Designing a minibinder for a minor capsid protein

The starting design is a 90-residue helical minibinder, and its target is a minor capsid protein.

Target: MATNEVFRDSQWVSLPVPQTIKSGDPVRVGVLNAVAQTDAGVAGPPAVPGGVGNGTGYASVALTGAWRVTVVGALTVGQLVYIKTDNTLTATATGNKVFGAAIFAKGAGTGPATVRLIQTGNDTASA

Starting design: SRLRREARRVIRIIRAVIKLGREEEGGPSTPWDMYYIALIFAAEAAEEFPEEFAEIVRRLRRYFRRARGMPVSVAERNLREIIRLLERLL

Here is the predicted structure of the unmutated complex.
Amino acid sequence: MATNEVFRDSQWVSLPVPQTIKSGDPVRVGVLNAVAQTDAGVAGPPAVPGGVGNGTGYASVALTGAWRVTVVGALTVGQLVYIKTDNTLTATATGNKVFGAAIFAKGAGTGPATVRLIQTGNDTASA
Amino acid sequence: SRLRREARRVIRIIRAVIKLGREEEGGPSTPWDMYYIALIFAAEAAEEFPEEFAEIVRRLRRYFRRARGMPVSVAERNLREIIRLLERLL
Repeated sequence: MATNEVFRDSQWVSLPVPQTIKSGDPVRVGVLNAVAQTDAGVAGPPAVPGGVGNGTGYASVALTGAWRVTVVGALTVGQLVYIKTDNTLTATATGNKVFGAAIFAKGAGTGPATVRLIQTGNDTASA
Repeated sequence: SRLRREARRVIRIIRAVIKLGREEEGGPSTPWDMYYIALIFAAEAAEEFPEEFAEIVRRLRRYFRRARGMPVSVAERNLREIIRLLERLL
């Protein structure tokens, strides 16, 4: 039965993000790990909204699923991917927060990876 | 226990949602967004612990259906009630 599927089809939520965030970017909002589905709204003159329903400093974001995102470093299948304070992603754990897990391997360097979002509810950086 | 770990995780997420609703520059998160976030993670926990999370999910679905037009302060109060129910699982 799909009685609640209508709001699941709108699986995106409007959350506050830096105005520099663009569609497809990873972003951490508090303890929530997300991937932007719209650009962030930008202050003006003139103000530019972040898509329908998103004012300045807001974007529609996904909190679930797997997304193609840029990651620094080599990854093996199932390896954790971490987010830095500037919202860039890295294979390096120390000092960074869990963002998700790789579902395909990736060689060294900076490039695209497919990452499943993980929500731990913790705000503690990895040692 | 895994049940307590999941309850703590959902509590942490709901507390973060309440904080975003209060401290939002340019405006608070909407009650719809607040309830949606709480509901998807409580429902995820209910997949593993259906009996323990059933009442929590039922209440969150009810709140979610009524979210439009609701003041953020009311959503905050309702989510604090959900936290109290979750704390019974600790």

The binder's second helix lies across target Phe7, Val13, Leu32 and Leu63. Its first helix reaches target Gln119 to Gly121, and the connecting loop meets target Tyr58. All structures and outcomes here are computed, so experiments might show something different.

Problem: Can I order Tyr36 to Asn with Phe41 to Met without expecting to lose binding?

Solution: Yes, predicted binding improves, and both mutations are carried forward. In the second helix, the smaller Asn36 keeps target Val13 but gives up Phe7 and Gln11, while flexible Met41 touches target Leu63 and Gln119 as the ring did. Binder Arg12 and Ile13 gain contacts along the target's Gln119 to Asn122 loop. Neither mutation can be credited alone.

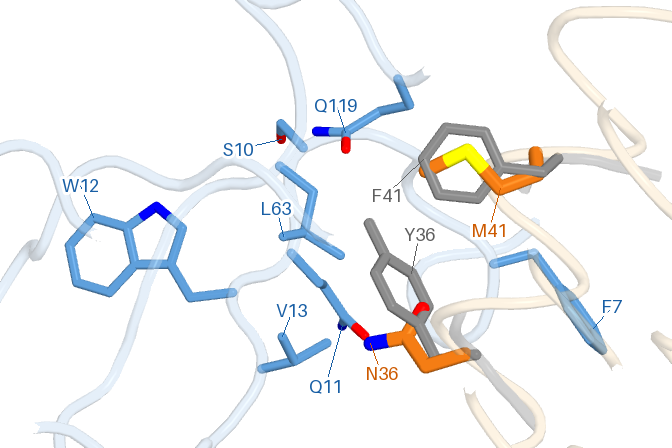
Tyr36 to Asn and Phe41 to Met, old side chains gray and new orange, with target Phe7, Val13, Leu63 and Gln119 in blue. The close-ups each come from a single predicted structure, whose polar contacts are dashed; the text goes by what most predictions agree on, which may be fewer bonds.

Problem: Is Arg12 to Thr better, worse or a tie?

Solution: Worse, by prediction. This first-helix arginine hydrogen-bonds to target Asn122 and the backbone of Thr120. Threonine is probably too short to do so, though the variant cannot be placed reliably.

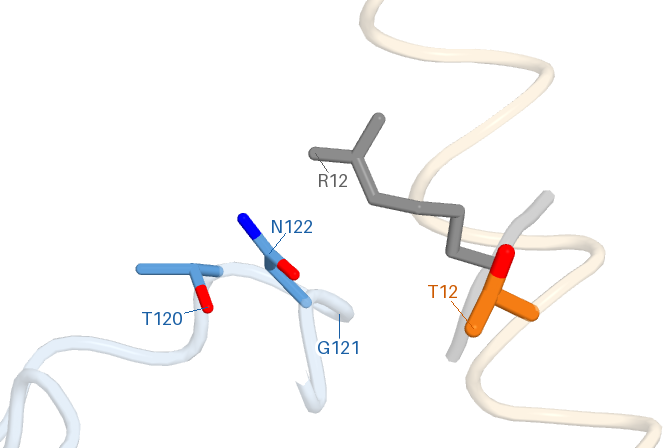
Arg12 to Thr, with target Thr120, Gly121 and Asn122.

Problem: Does Pro28 to Tyr with Leu39 to Trp weaken or strengthen the predicted association?

Solution: Neither, and the pair is set aside. Loop residue 28 trades its contact with target Leu15 for a graze of Ser14 and Tyr58, and second-helix residue 39 leaves target Phe7. New contacts from binder Glu24 to target Pro16 and Tyr58 may compensate.

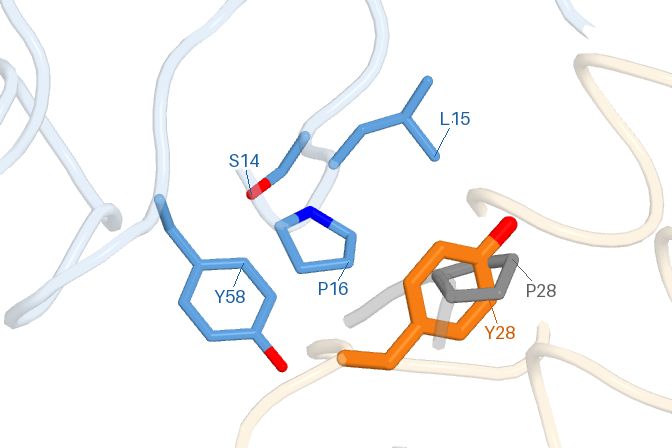
Pro28 to Tyr, the old binder overlaid on the new pose, with target Ser14, Leu15 and Tyr58.

Problem: Where does Asp33 to Val with Ile37 to Phe stand against the best design so far?

Solution: Far behind in predicted binding, with no dependable pose. In the second helix, Asp33 hydrogen-bonds to the backbone of target Ser14, and Ile37 nestles against target Val13, Leu32 and Leu63. Valine cannot make that bond and phenylalanine may crowd the patch, so either could be responsible.

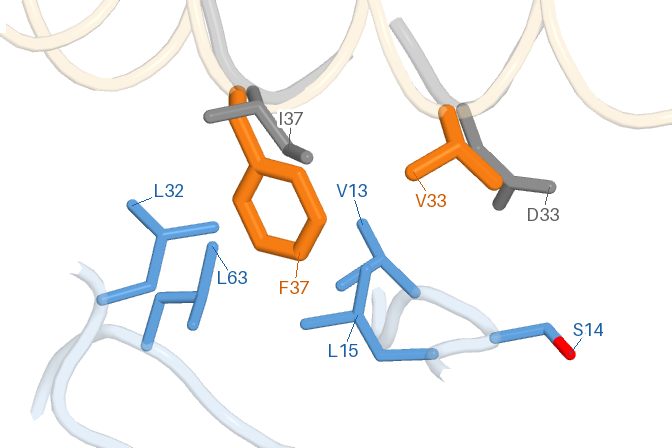
Asp33 to Val and Ile37 to Phe, overlaid on the earlier pose, with target Val13, Ser14, Leu32 and Leu63.

Problem: Does Arg61 to Tyr make this a better binder?

Solution: No, it is predicted to be about the same, so arginine stays. This third-helix position loses its contact with target Phe7, which suggests that the contact contributes little.

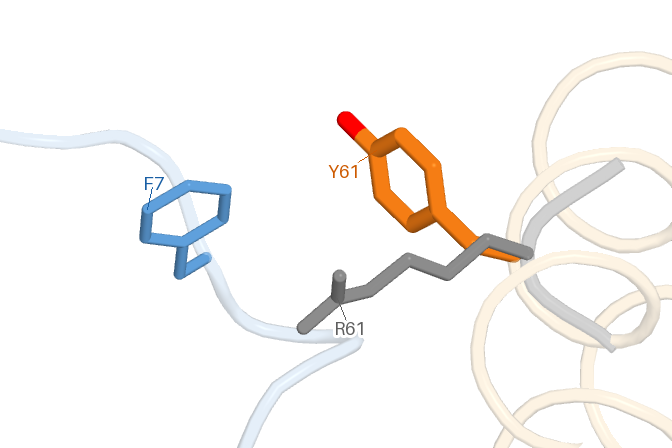
Arg61 to Tyr, with target Phe7.

Problem: Can I order Gly27 to Pro with Leu39 to Phe and expect to keep binding?

Solution: Yes, predicted binding holds steady, though neither mutation is kept. In the loop, Pro27 rests against target Ser14 and Tyr58, perhaps making up for glycine's lost backbone hydrogen bond to that tyrosine. Phe39 preserves leucine's nonpolar contact with target Phe7.

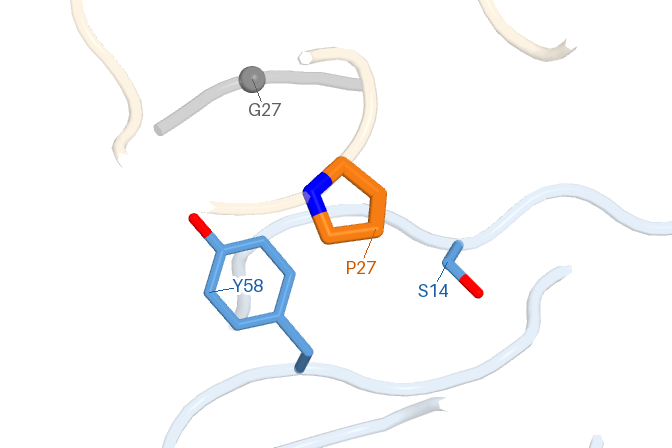
Gly27 to Pro, the old binder overlaid on the new pose, with target Ser14 and Tyr58.

Problem: Which tag fits Arg12 to Glu: better, worse or tie?

Solution: Worse, by a large predicted margin, and the variant's placement is uncertain. Glutamate reverses the charge and cannot donate hydrogen bonds as arginine does to target Thr120 and Asn122. Together with the threonine round, this suggests that the site needs a long donor.

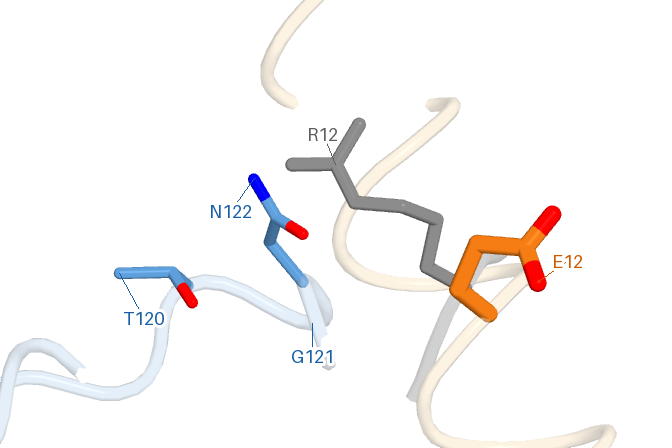
Arg12 to Glu, with target Thr120, Gly121 and Asn122.

Problem: Does Ser29 to Phe weaken or strengthen the modelled association?

Solution: It strengthens it greatly in the prediction and joins the best design so far. This loop residue exchanges a hydrogen bond to target Ser14 for packing against Leu15, and covering that nonpolar side chain plausibly repays the loss. Binder Leu20 and Glu24 also reach target Pro16, and Glu24 replaces binder Gly27 in bonding to target Tyr58.

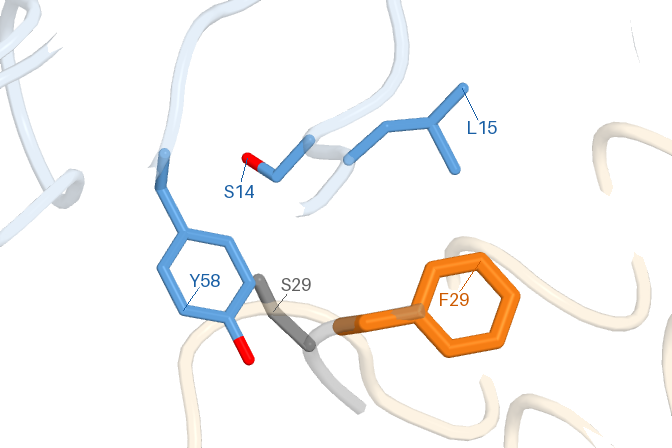
Ser29 to Phe, with target Ser14, Leu15 and Tyr58.

Problem: Where does Arg12 to His with Ile13 to Gln stand relative to the best design so far?

Solution: Far behind, by prediction, and without a trustworthy pose. Histidine may fall short of the target Thr120 backbone, while glutamine puts a polar group where isoleucine lies against target Gln119 and Gly121. This round cannot separate the two effects.

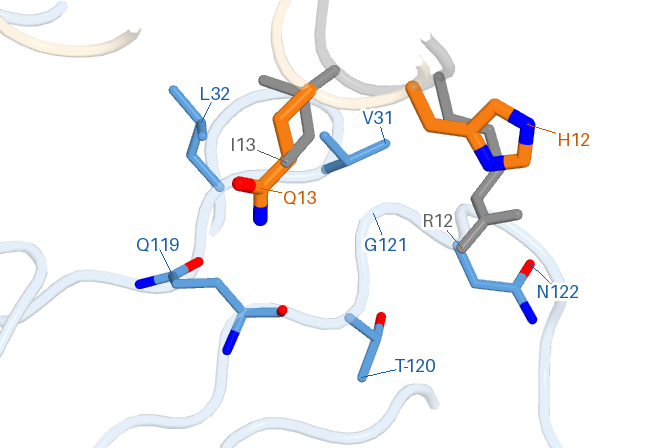
Arg12 to His and Ile13 to Gln, with target Gln119 through Asn122.

Problem: Does Ile13 to Leu with Phe64 to Asp make a better binder?

Solution: No, it is predicted to make a worse one. Leu13 still touches target Gln119 and Gly121, but third-helix residue 64 loses its faint contact with target Gln11. Binder Asp33 also loses its hydrogen bond to target Ser14, a possible cause that cannot be traced to either mutation.

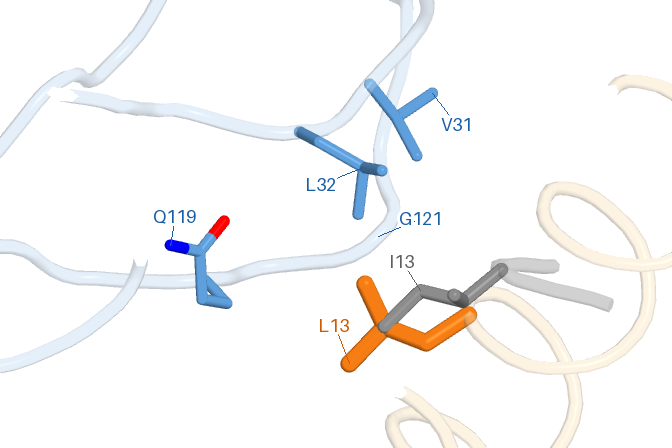
Ile13 to Leu, with target Val31, Leu32, Gln119 and Gly121.

Problem: Can I order Glu24 to His without expecting binding to suffer?

Solution: Yes, binding is expected to improve, and His24 is kept. Both side chains at this first-helix position touch target Pro16 and hydrogen-bond to Tyr58, so those contacts do not explain the gain, though a flat ring may suit proline better than a carboxylate does. Binder Leu20 shifts from target Pro16 to Val29, and binder Phe64 reaches target Val6.

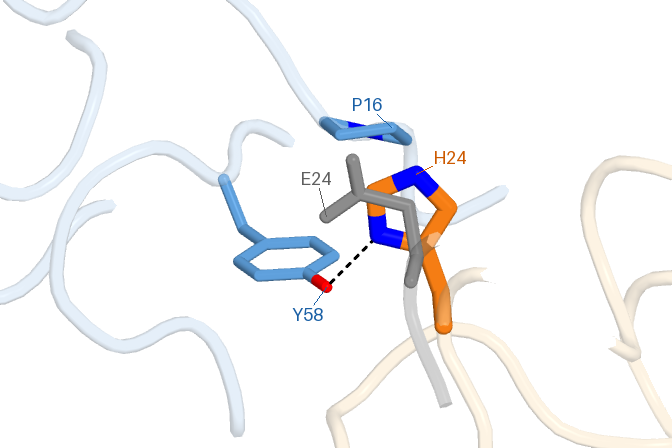
Glu24 to His, with target Pro16 and Tyr58.

Problem: How would you tag Phe64 to Arg: better, worse or tie?

Solution: A predicted tie, so phenylalanine stays. The ring sits against target Val6, whereas arginine only brushes Val6, Asp9 and Ser10. That packing appears dispensable.

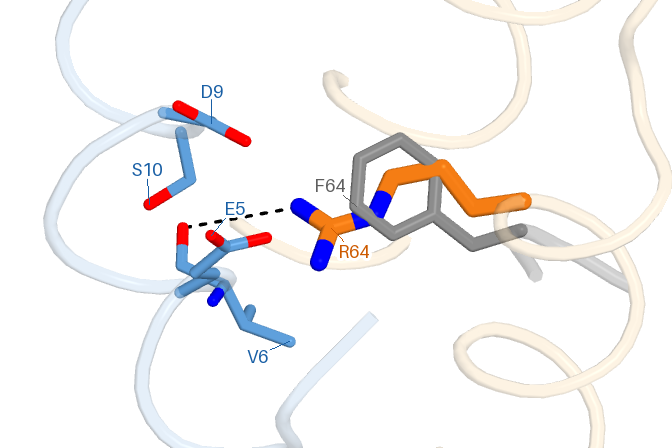
Phe64 to Arg, with target Val6, Asp9 and Ser10.

Problem: Does Arg9 to Phe weaken or strengthen the computed association?

Solution: It is predicted to weaken it greatly. In the first helix, Phe9 touches target Gln119 and Thr120 but cannot reproduce arginine's hydrogen bond to the Gln119 backbone. Binder Ile13 also comes away from that loop, so the bond may help hold the helix in place.

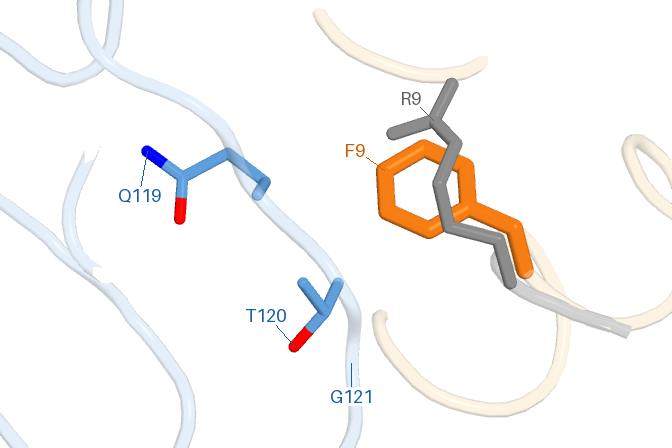
Arg9 to Phe, with target Gln119, Thr120 and Gly121.

Problem: Where does Ile40 to Phe with Glu47 to Leu stand against the best design so far?

Solution: Behind it in predicted binding. Both lie in the second helix, where residue 47 has no lasting contact in either form. Phe40 keeps target Phe7 and adds Thr64, but binder Leu39 and Met41 lose target Phe7 and Leu63, respectively. The ring may displace its neighbors, although Leu47 could also contribute.

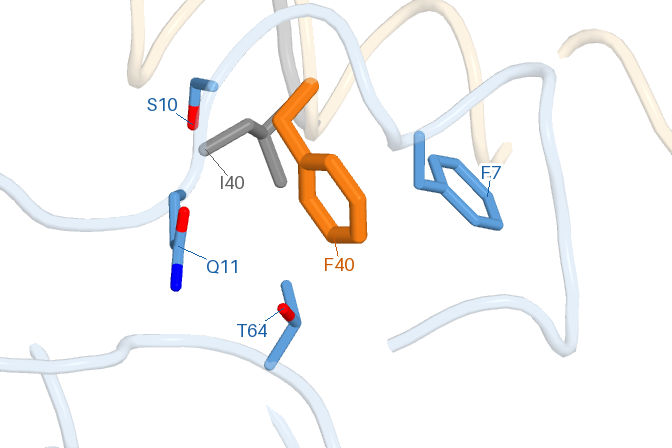
Ile40 to Phe, with target Phe7 and Thr64.

Problem: Does Asn36 to Glu make this a better binder?

Solution: No, a far worse one by prediction. Glutamate still touches target Val13 and hydrogen-bonds to Ser10, but asparagine's bond to the Ser10 backbone is gone. The extra length, or a charge beside nonpolar surface, may be costly.

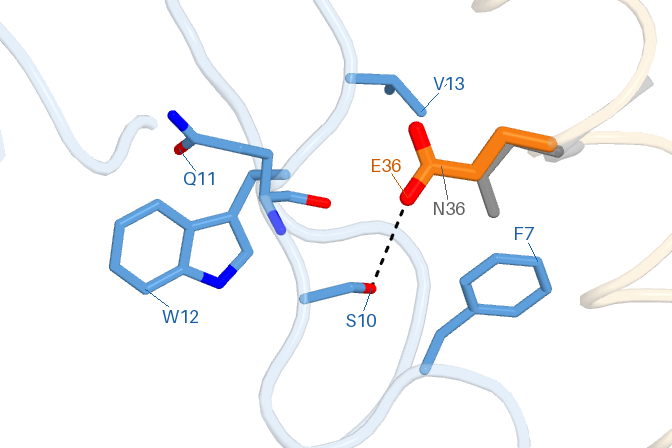
Asn36 to Glu, with target Phe7, Ser10 and Val13.

Problem: Can I order Trp32 to Leu with Asp33 to His and expect binding to survive intact?

Solution: No, predicted binding drops. At the start of the second helix, residue 32 loses its light touch on target Ser10 and Trp12. His33 lies against target Val13 and Ser14 without aspartate's backbone hydrogen bond. That loss may matter, but neither mutation is tested alone.

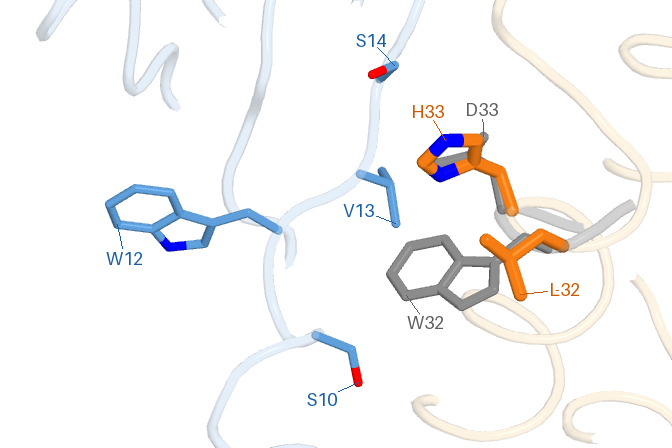
Trp32 to Leu and Asp33 to His, with target Ser10, Trp12, Val13 and Ser14.

The best design overall carries Glu24 to His, Ser29 to Phe, Tyr36 to Asn and Phe41 to Met. It has a confidently modelled interface and is predicted to bind far better than the start.

Final design: SRLRREARRVIRIIRAVIKLGREHEGGPFTPWDMYNIALIMAAEAAEEFPEEFAEIVRRLRRYFRRARGMPVSVAERNLREIIRLLERLL

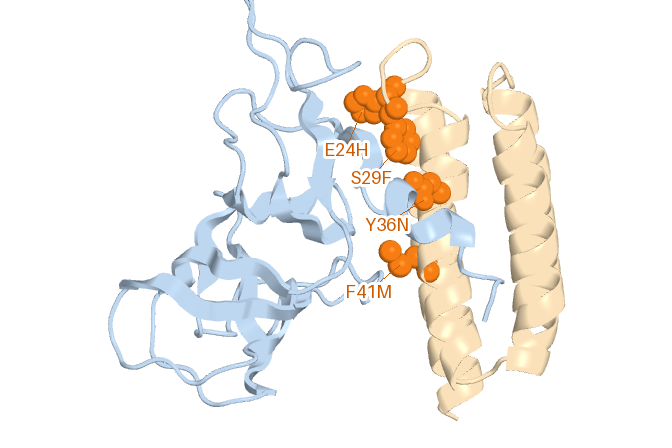
The final complex, target pale blue and binder pale orange, with side chains that differ from the start as orange spheres.

The predictions favor a binder that hydrogen-bonds to this target's backbone. That means long arginine donors at binder positions 9 and 12 for the target's Gln119 to Asn122 loop, a small neutral Asn36 for target Ser10, and probably Asp33 for target Ser14. They also favor rings in the form of Phe29 against target Leu15 and His24 beside target Pro16 and Tyr58. Nonaromatic, hydrophobic Ile37, Ile40 and Met41 cover the target's Phe7, Val13, Leu32 and Leu63 patch.

Binder positions 27, 28, 39, 61 and 64 tolerate some substitutions without predicted gain. The predictions argue against replacing Arg9 or Arg12 or putting glutamate at 36. Less certainly, since the mutations come in pairs, they also disfavor removing Asp33 or adding bulky rings at 37 and 40.